# A nanobody against an AlpA family regulator from Colwellia

A surface that mixes leucine and tryptophan side chains with exposed backbone and a positive charge poses two problems: a binder must cover the hydrocarbon, and it must find partners for the polar groups it takes out of water. Such a site was the subject here, on an AlpA family phage regulatory protein from an unclassified Colwellia. All structures and binding effects were predicted by computation, and none was measured.

Target sequence: MLFTSNKSKEHNCNVVSERQPVDRIIRIDEMIRLLNVSRVTLYRWSRNGTFIKPIIYNNRTIGWAQRDYEDWLNRV

Starting nanobody: QVQLQESGGGLVQAGGSLRLSCTASGRTSRILRMGWFRQAPGKEREFVATVYRVVGETDYADSVKGRFTISRDNAKNTVYLQMNSLKPEDTAVYYCAAELPGQPFSVGGIDYWGQGTQVTVSS

Computed backbone of the complex, before any changes:
């Protein structure tokens, strides 16, 4: 299998110091790949309250904070 | 880092029912979804049913829709497969599967497998 979750592709450049973490934004196309869902399914989950609140700018979904995604995934 | 333990397989007459269980242990908070695959003798392992752990959304293979129901109990890290109206063609080894984010829910994308439980449906 060429795509394994254990292989780090490029965490080789940590430009952020340990004292100043950066909360990156997970864009729609990355979230689709992470959750293995269609764009329609992701939209539905975002609208019906079963998924986390997106970041919205100018009435468009920009994406989700990585911290919010990790918190969501860790729910029991 | 995740172990899956299946139970509930056995021999049943056609038209009967069985309930399979699968309990996950270890680092279960990383699991995106769990589900069931099955493999009949001489055939490739095929998808049966899946449930997303957090949201609870389900999906099924066409061949089992209306007869099988997948459910979960997150407090117990357990998924269940209720199998009703069983047919001889449902005879197979049933495997529990767990998937981490970023992988397709397919044989090649599954991160953890159980050891399998035999289901035999006699006519």
């Amino acid at each position: 299998m060429l795509f394994t979750s254990n292989k780090s592709k490029e965490h080789n450049c940590n430009v952020v110091s340990e004292r100043q973490p950066v909360d990156r934004i997970i864009r729609i196309d990355e979230m689709i790949r992470l959750l293995n869902v269609s764009r329609v399914t992701l939209y539905r989950w975002s609208r019906n309250g079963t998924f986390i609140k997106p970041i919205i700018y100018n009435n468009r979904t920009i994406g989700w904070a990585q911290r919010d995604y990790e918190d969501w995934l860790n729910r029991v | 880092q995740v172990q899956l333990q299946e139970s509930g397989g056995g021999l049943v007459q056609a038209g009967g029912s069985l309930r399979l269980s699968c309990t996950a242990s270890g680092r279960t908070s990383r699991i995106l979804r769990m589900g069931w695959f099955r493999q009949a003798p001489g055939k490739e392992r095929e998808f049966v049913a899946t449930v997303y752990r957090v949201v609870g959304e389900t999906d099924y293979a066409d061949s089992v829709k209306g007869r099988f129901t997948i459910s979960r109990d997150n407090a117990k890290n357990t998924v269940y497969l209720q199998m009703n109206s069983l047919k001889p063609e449902d005879t197979a080894v049933y495997y529990c599967a767990a998937e981490l984010p970023g992988q397709p829910f397919s044989v090649g994308g599954i991160d953890y497998w159980g050891q399998g439980t035999q289901v035999t449906v006699s006519s």

Residues were numbered sequentially along each chain, without an antibody scheme. Initially, the binder's CDR1 rested Leu32 and Arg33 against target Leu35 and Asn36. CDR2 reached from target Val37 and Trp45 across to Trp72 and Arg75, while CDR3 met target Leu34 and Leu73. Each variant was made from, and compared with, the best design so far, called the template.

## 1. Arg30Tyr/Arg33Met

Placed in the template, Arg30Tyr/Arg33Met was predicted to be strongly unfavorable to binding. In CDR1, Arg30 had grazed target Leu73 and Arg33 had lain against target Asn36. The variant, short of two positive charges, could not be positioned reliably, and neither replacement could be blamed alone. The template was kept.

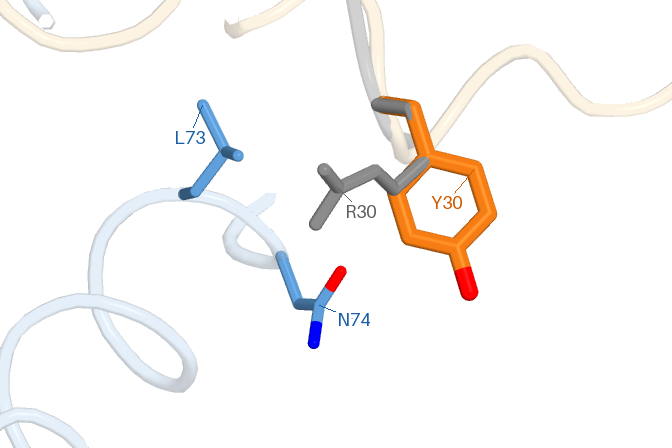
Arg30Tyr overlaid on the template's pose, with the old side chain gray, the new one orange, and target Leu73 and Asn74 blue. Only one of the repeated predictions is pictured each time, with dashes for its possible hydrogen bonds; the text counts only contacts that most of the models share.

## 2. Ser29Gly/Arg53Tyr

After Ser29Gly/Arg53Tyr, the binder showed a large loss in predicted affinity. Ser29 of CDR1 had only brushed target Leu73 and Asn74, but Arg53 of CDR2 had hydrogen-bonded to the backbone of target Leu73 and Arg75. Tyrosine lacks arginine's multiple donors, which may explain why no dependable complex emerged. Both replacements were dropped.

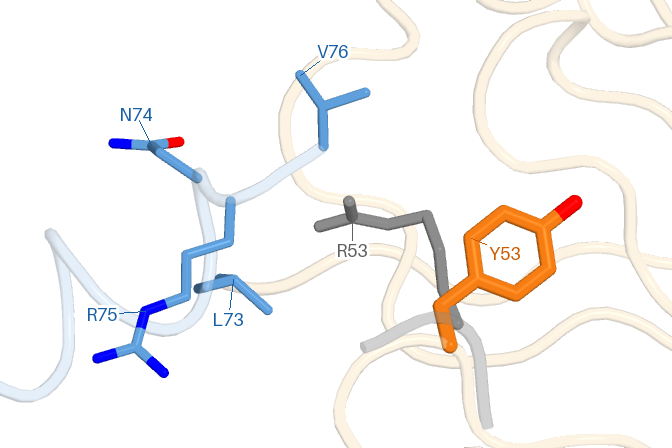
Arg53Tyr overlaid on the template's pose, beside target Leu73 and Arg75.

## 3. Tyr52Arg/Leu100Asn

Computed binding strength for Tyr52Arg/Leu100Asn was far lower than for the template. Tyr52 of CDR2 had touched target Val37 and Trp45 and hydrogen-bonded to the backbone of Leu35 and Asn36; Leu100 of CDR3 had no stable contact. Burying a charge among nonpolar groups was plausibly costly, although the discarded variant gave no trustworthy structure to inspect.

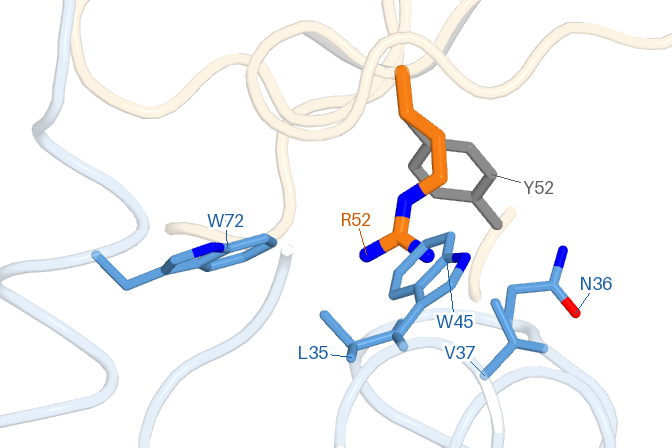
Tyr52Arg overlaid on the template's pose, near target Val37 and Trp45.

## 4. Tyr52Phe/Val55Ile

In the model, Tyr52Phe/Val55Ile seemed favorable to binding. Phe52 gave up the tyrosine's hydrogen bonds but stayed against target Val37 and Trp45, while binder Arg33 took over bonding to the backbone of target Leu35 and Asn36. Ile55, also in CDR2, met target Trp45, Thr50 and Trp72 as valine had, with one more carbon. Together the replacements perhaps offered a more hydrophobic face while leaving that backbone satisfied. This variant became the template.

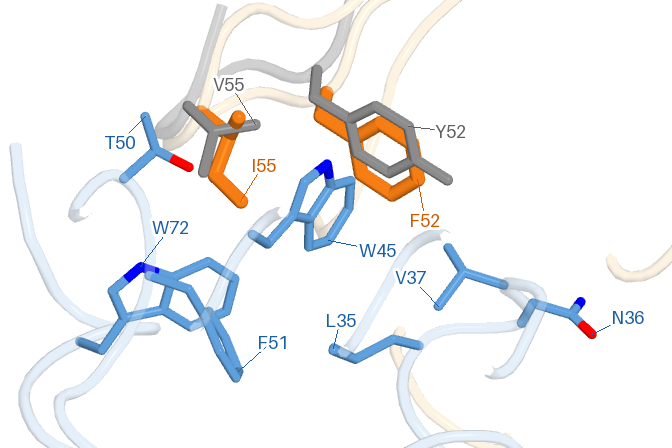
Tyr52Phe/Val55Ile among target Val37, Trp45, Thr50 and Trp72.

## 5. Phe52Leu/Glu57Val

After Phe52Leu/Glu57Val, the binder was expected to lose affinity. Glu57 of CDR2 had formed a salt bridge with target Arg44 and both touched and hydrogen-bonded to Trp45; valine retained only the packing. Leu52 kept target Trp45 but exchanged Val37 for Trp72, and binder Pro101 left target Leu34. The lost polar pairing was a likely contributor, and the template stood.

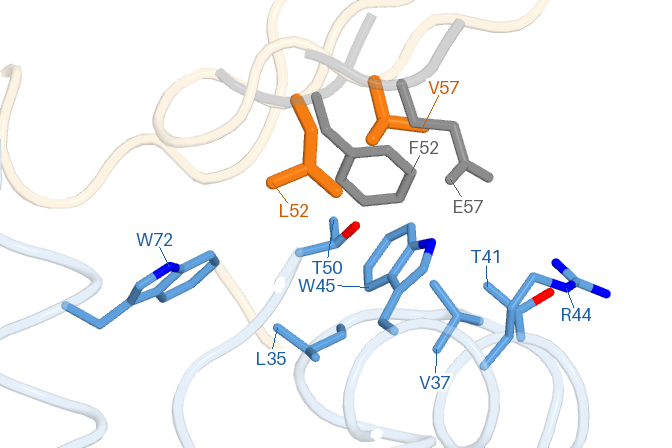
Phe52Leu/Glu57Val with target Val37, Arg44, Trp45 and Trp72.

## 6. Arg33Leu/Glu57Phe

Predicted binding for Arg33Leu/Glu57Phe fell far below the template's. Leucine could not reproduce Arg33's hydrogen bonds to the backbone of target Leu35 and Asn36, nor phenylalanine the carboxylate's bonds to target Arg44 and Trp45. Removing two polar anchors probably explained the absence of a convincing complex. Neither replacement was kept.

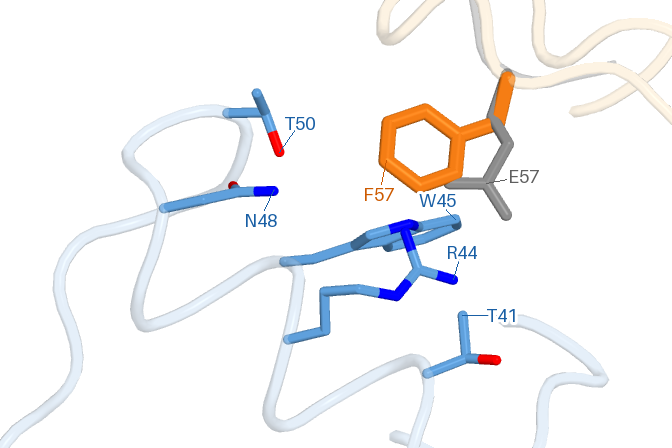
Glu57Phe overlaid on the template's pose, facing target Arg44 and Trp45.

## 7. Phe52Ile/Ile110Val

Phe52Ile/Ile110Val seemed inconsequential for computed binding. Ile52 held on to target Trp45 but not Val37, and position 110 of CDR3 made no lasting contact with either side chain. An aromatic ring at binder position 52 thus appeared dispensable, at least in this pairing. The template retained Phe52 and Ile110.

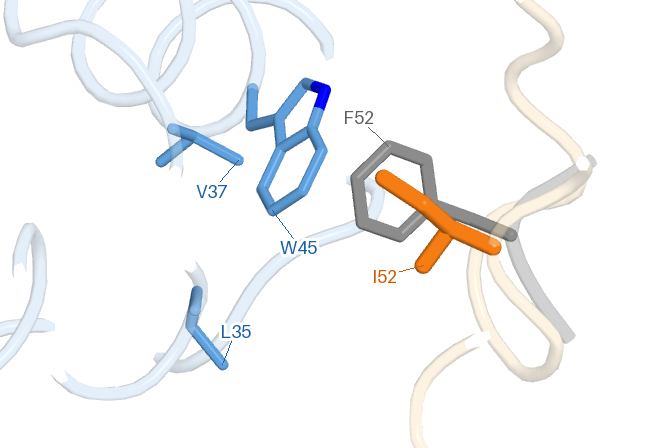
Phe52Ile beside target Leu35, Val37 and Trp45.

## 8. Leu32Ile/Phe52Arg

After Leu32Ile/Phe52Arg, modelled affinity dropped sharply. Leu32 had nestled against target Leu35 and Trp72, and Phe52 against target Val37 and Trp45. As in variant 3, arginine at 52 came with an unresolved binding mode, suggesting that this patch resisted charge, though the altered branching at 32 may also have mattered. The variant was set aside.

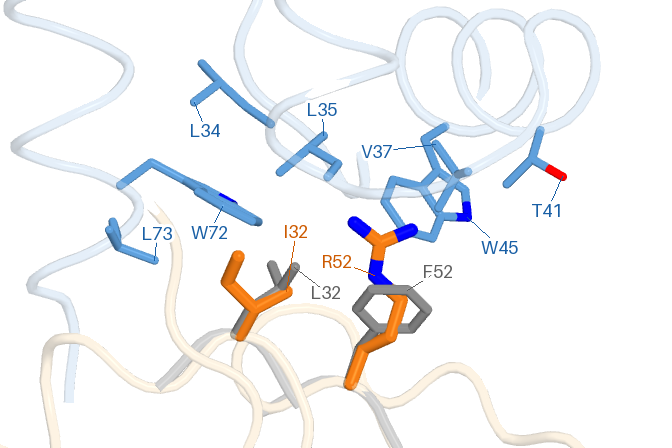
Leu32Ile/Phe52Arg overlaid on the template's pose, with target Leu35, Val37, Trp45 and Trp72.

## 9. Val54Ile/Glu57Ser

Binding strength for Val54Ile/Glu57Ser was predicted to be much lower than for the template. Val54 of CDR2 had sat against target Trp72, where a larger group might be crowded. Serine, short and neutral, could not preserve Glu57's salt bridge to target Arg44. Without a credible bound structure, either explanation remained open, and the template was unchanged.

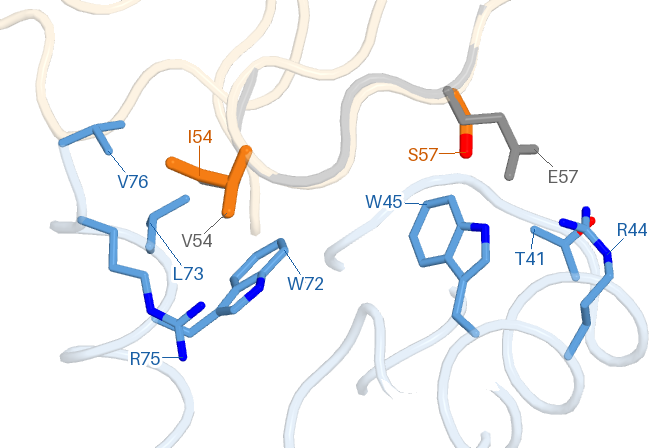
Val54Ile/Glu57Ser overlaid on the template's pose, with target Arg44, Trp45 and Trp72.

## 10. Ile55Val/Gln103Glu

Introduced into the template, Ile55Val/Gln103Glu appeared neutral for predicted binding. Val55 still touched target Trp45 and Trp72 but no longer Thr50, and position 103 of CDR3 remained without a steady partner. Binder Arg33 lost its bond to target Leu35, and Pro101 its contact with target Leu34, so these interactions seemed expendable. The template kept Ile55 and Gln103.

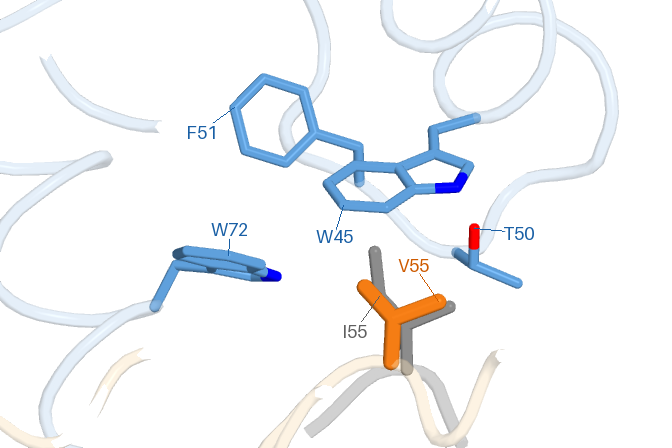
Ile55Val with target Trp45, Thr50, Phe51 and Trp72.

## 11. Leu32Phe/Arg53Tyr

After Leu32Phe/Arg53Tyr, the binder suffered a large computed loss in affinity. Tyrosine again displaced the arginine that bonded to the backbone of target Leu73 and Arg75, while phenylalanine added bulk where Leu32 had met target Leu35 and Trp72. Either could have left the binder without a well-defined orientation. Both were rejected.

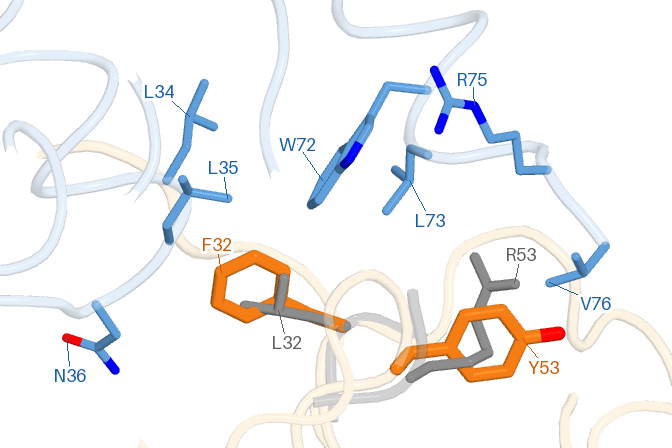
Leu32Phe/Arg53Tyr overlaid on the template's pose, near target Leu35, Trp72, Leu73 and Arg75.

## 12. Arg30Val/Arg33Asn

Expected binding strength for Arg30Val/Arg33Asn lay far below the template's. Arg30 had leaned on target Leu73, and Arg33 had bonded to the backbone of target Leu35 and Asn36. As in variant 1, losing both arginines left the placement uncertain, perhaps because their reach or charge was needed. The template retained them.

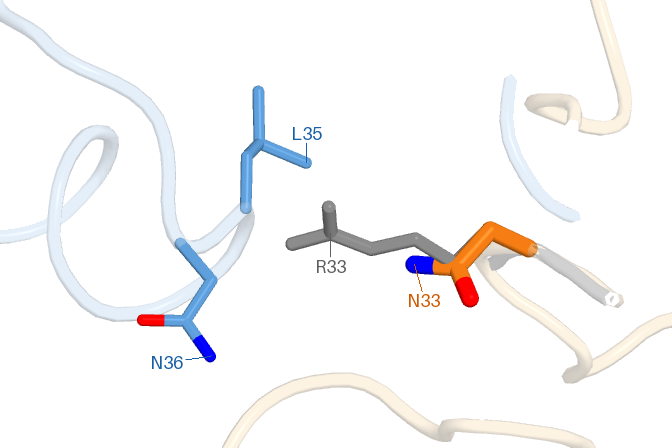
Arg33Asn overlaid on the template's pose, beside target Leu35 and Asn36.

## 13. Pro101Tyr/Phe105His

Pro101Tyr/Phe105His was modelled as highly unfavorable to binding. In CDR3, Pro101 had fitted against target Leu34 and Leu73, whereas Phe105 had no persistent target contact. Tyrosine may have overfilled the proline's space, or either replacement may have reshaped the loop. No reliable complex was obtained, and the variant was abandoned.

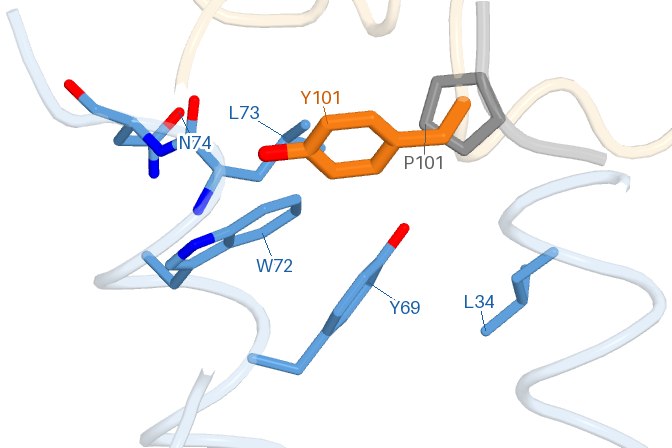
Pro101Tyr overlaid on the template's pose, near target Leu34, Tyr69 and Leu73.

## 14. Glu99Ser/Ile110Pro

After Glu99Ser/Ile110Pro, the binder showed a predicted gain in affinity. Glu99 had only skimmed target Asn36, and none of Ser99, Ile110 or Pro110 engaged the target steadily, so contacts did not explain the result. Removing a charge or stiffening CDR3 may have helped indirectly. Both replacements passed into the new template.

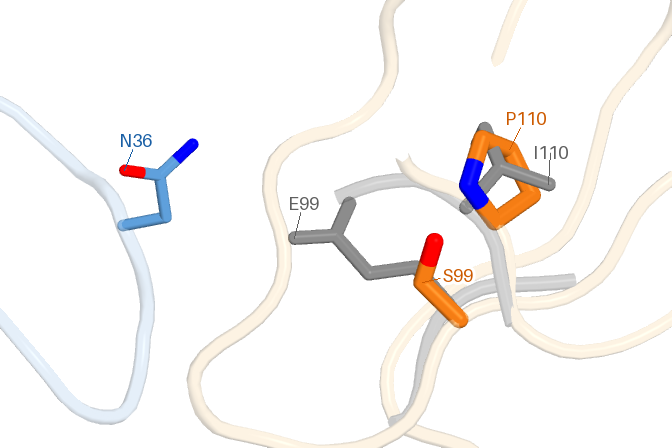
Glu99Ser/Ile110Pro shown with target Asn36.

## 15. Ser29Asn/Pro104Gln

Computed binding strength for Ser29Asn/Pro104Gln was about level with the template's. Both original residues had made only glancing contact; now Asn29 hydrogen-bonded to target Asn74, and Gln104 of CDR3 rested on target Asn36. Such peripheral interactions may merely have repaid the cost of displacing water. Neither replacement was carried forward.

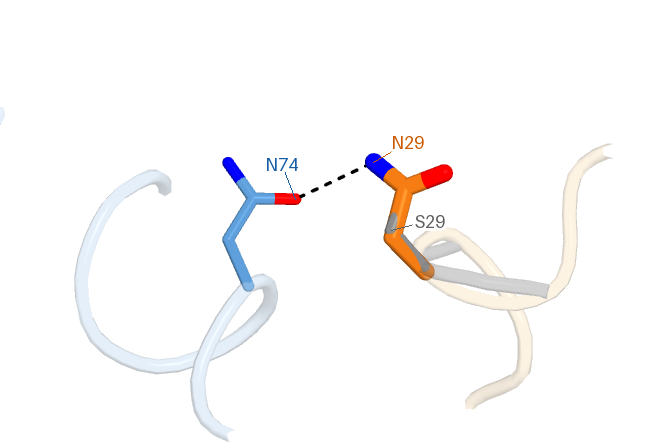
Ser29Asn beside target Asn74.

## 16. Leu32Phe/Pro104Ile

In the prediction, Leu32Phe/Pro104Ile was very unfavorable to binding. Leu32 had lain against target Leu35 and Trp72, while Pro104 had scarcely reached target Asn36. Both variants bearing Phe32 lacked a dependable bound geometry, and position 104 had tolerated glutamine, so crowding at 32 was the likelier, though unproven, cause. The template stayed.

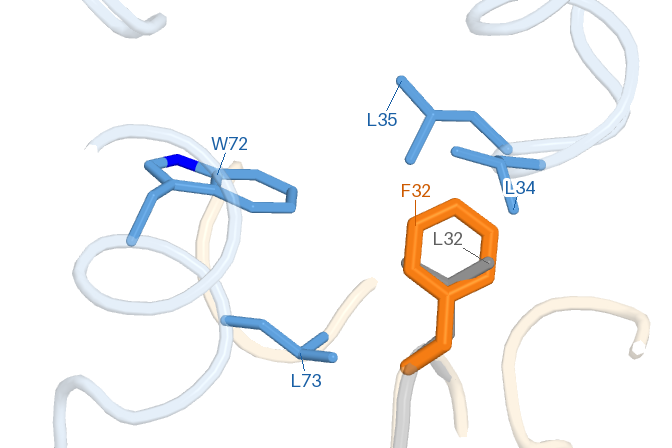
Leu32Phe overlaid on the template's pose, with target Leu35 and Trp72.

## 17. Ser29Arg/Glu57Leu

After Ser29Arg/Glu57Leu, predicted affinity declined relative to the template. Arg29 went beyond serine's faint contacts, bonding to the backbone of target Asn74 and touching Val76. Leu57 stayed against target Trp45 but forfeited the hydrogen bond to it and the salt bridge to Arg44. The new contacts apparently failed to compensate, and the variant was not adopted.

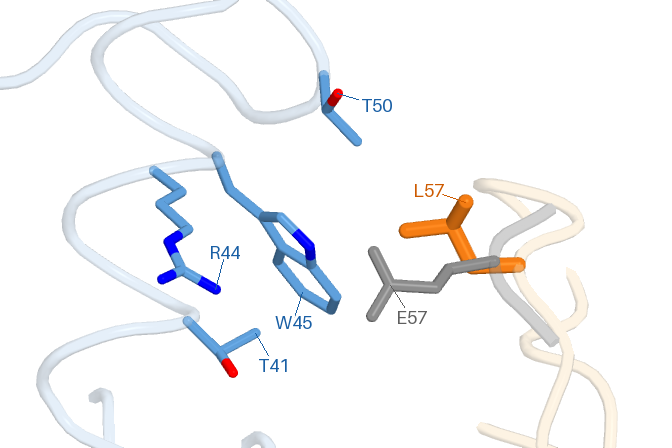
Glu57Leu with target Arg44 and Trp45.

## What the site asked of a binder

The best design was variant 14, carrying Tyr52Phe/Val55Ile/Glu99Ser/Ile110Pro. It was predicted to bind far better than the starting nanobody, and its interface was modelled with moderate confidence.

Final sequence: QVQLQESGGGLVQAGGSLRLSCTASGRTSRILRMGWFRQAPGKEREFVATVFRVIGETDYADSVKGRFTISRDNAKNTVYLQMNSLKPEDTAVYYCAASLPGQPFSVGGPDYWGQGTQVTVSS

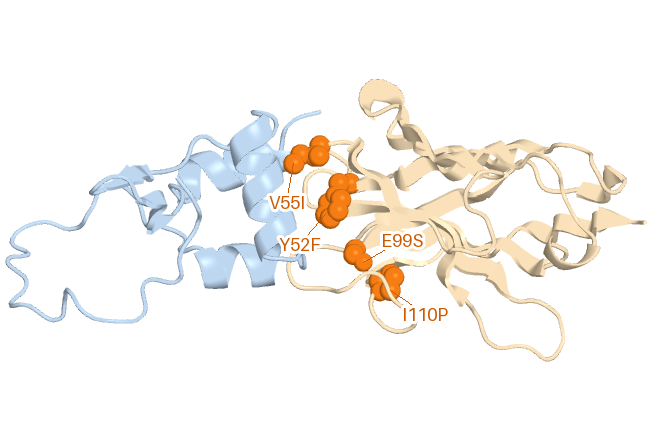
The final complex, with the target pale blue, the binder pale orange, and side chains that differ from the start as orange spheres.

The predictions favored a hydrophobic center: binder Leu32, Phe52, Val54 and Ile55 over the target's Leu35, Val37, Trp45 and Trp72, with Pro101 against target Leu34 and Leu73. Isoleucine at 52 and valine at 55 were tolerated. Around this center they favored directed polar bonds: Arg53 to the backbone of target Leu73 and Arg75, Glu57 to target Arg44 and Trp45, and the backbone of Gly102 to that of target Leu34. Ser99 and Pro110 were favored together, without steady contact.

Because replacements came in pairs, individual preferences remained inferences. Within that limit, the predictions argued against arginine at binder position 52, aromatic rings at 32, 53 or 101, removal of both Arg30 and Arg33, and loss of the carboxylate at 57.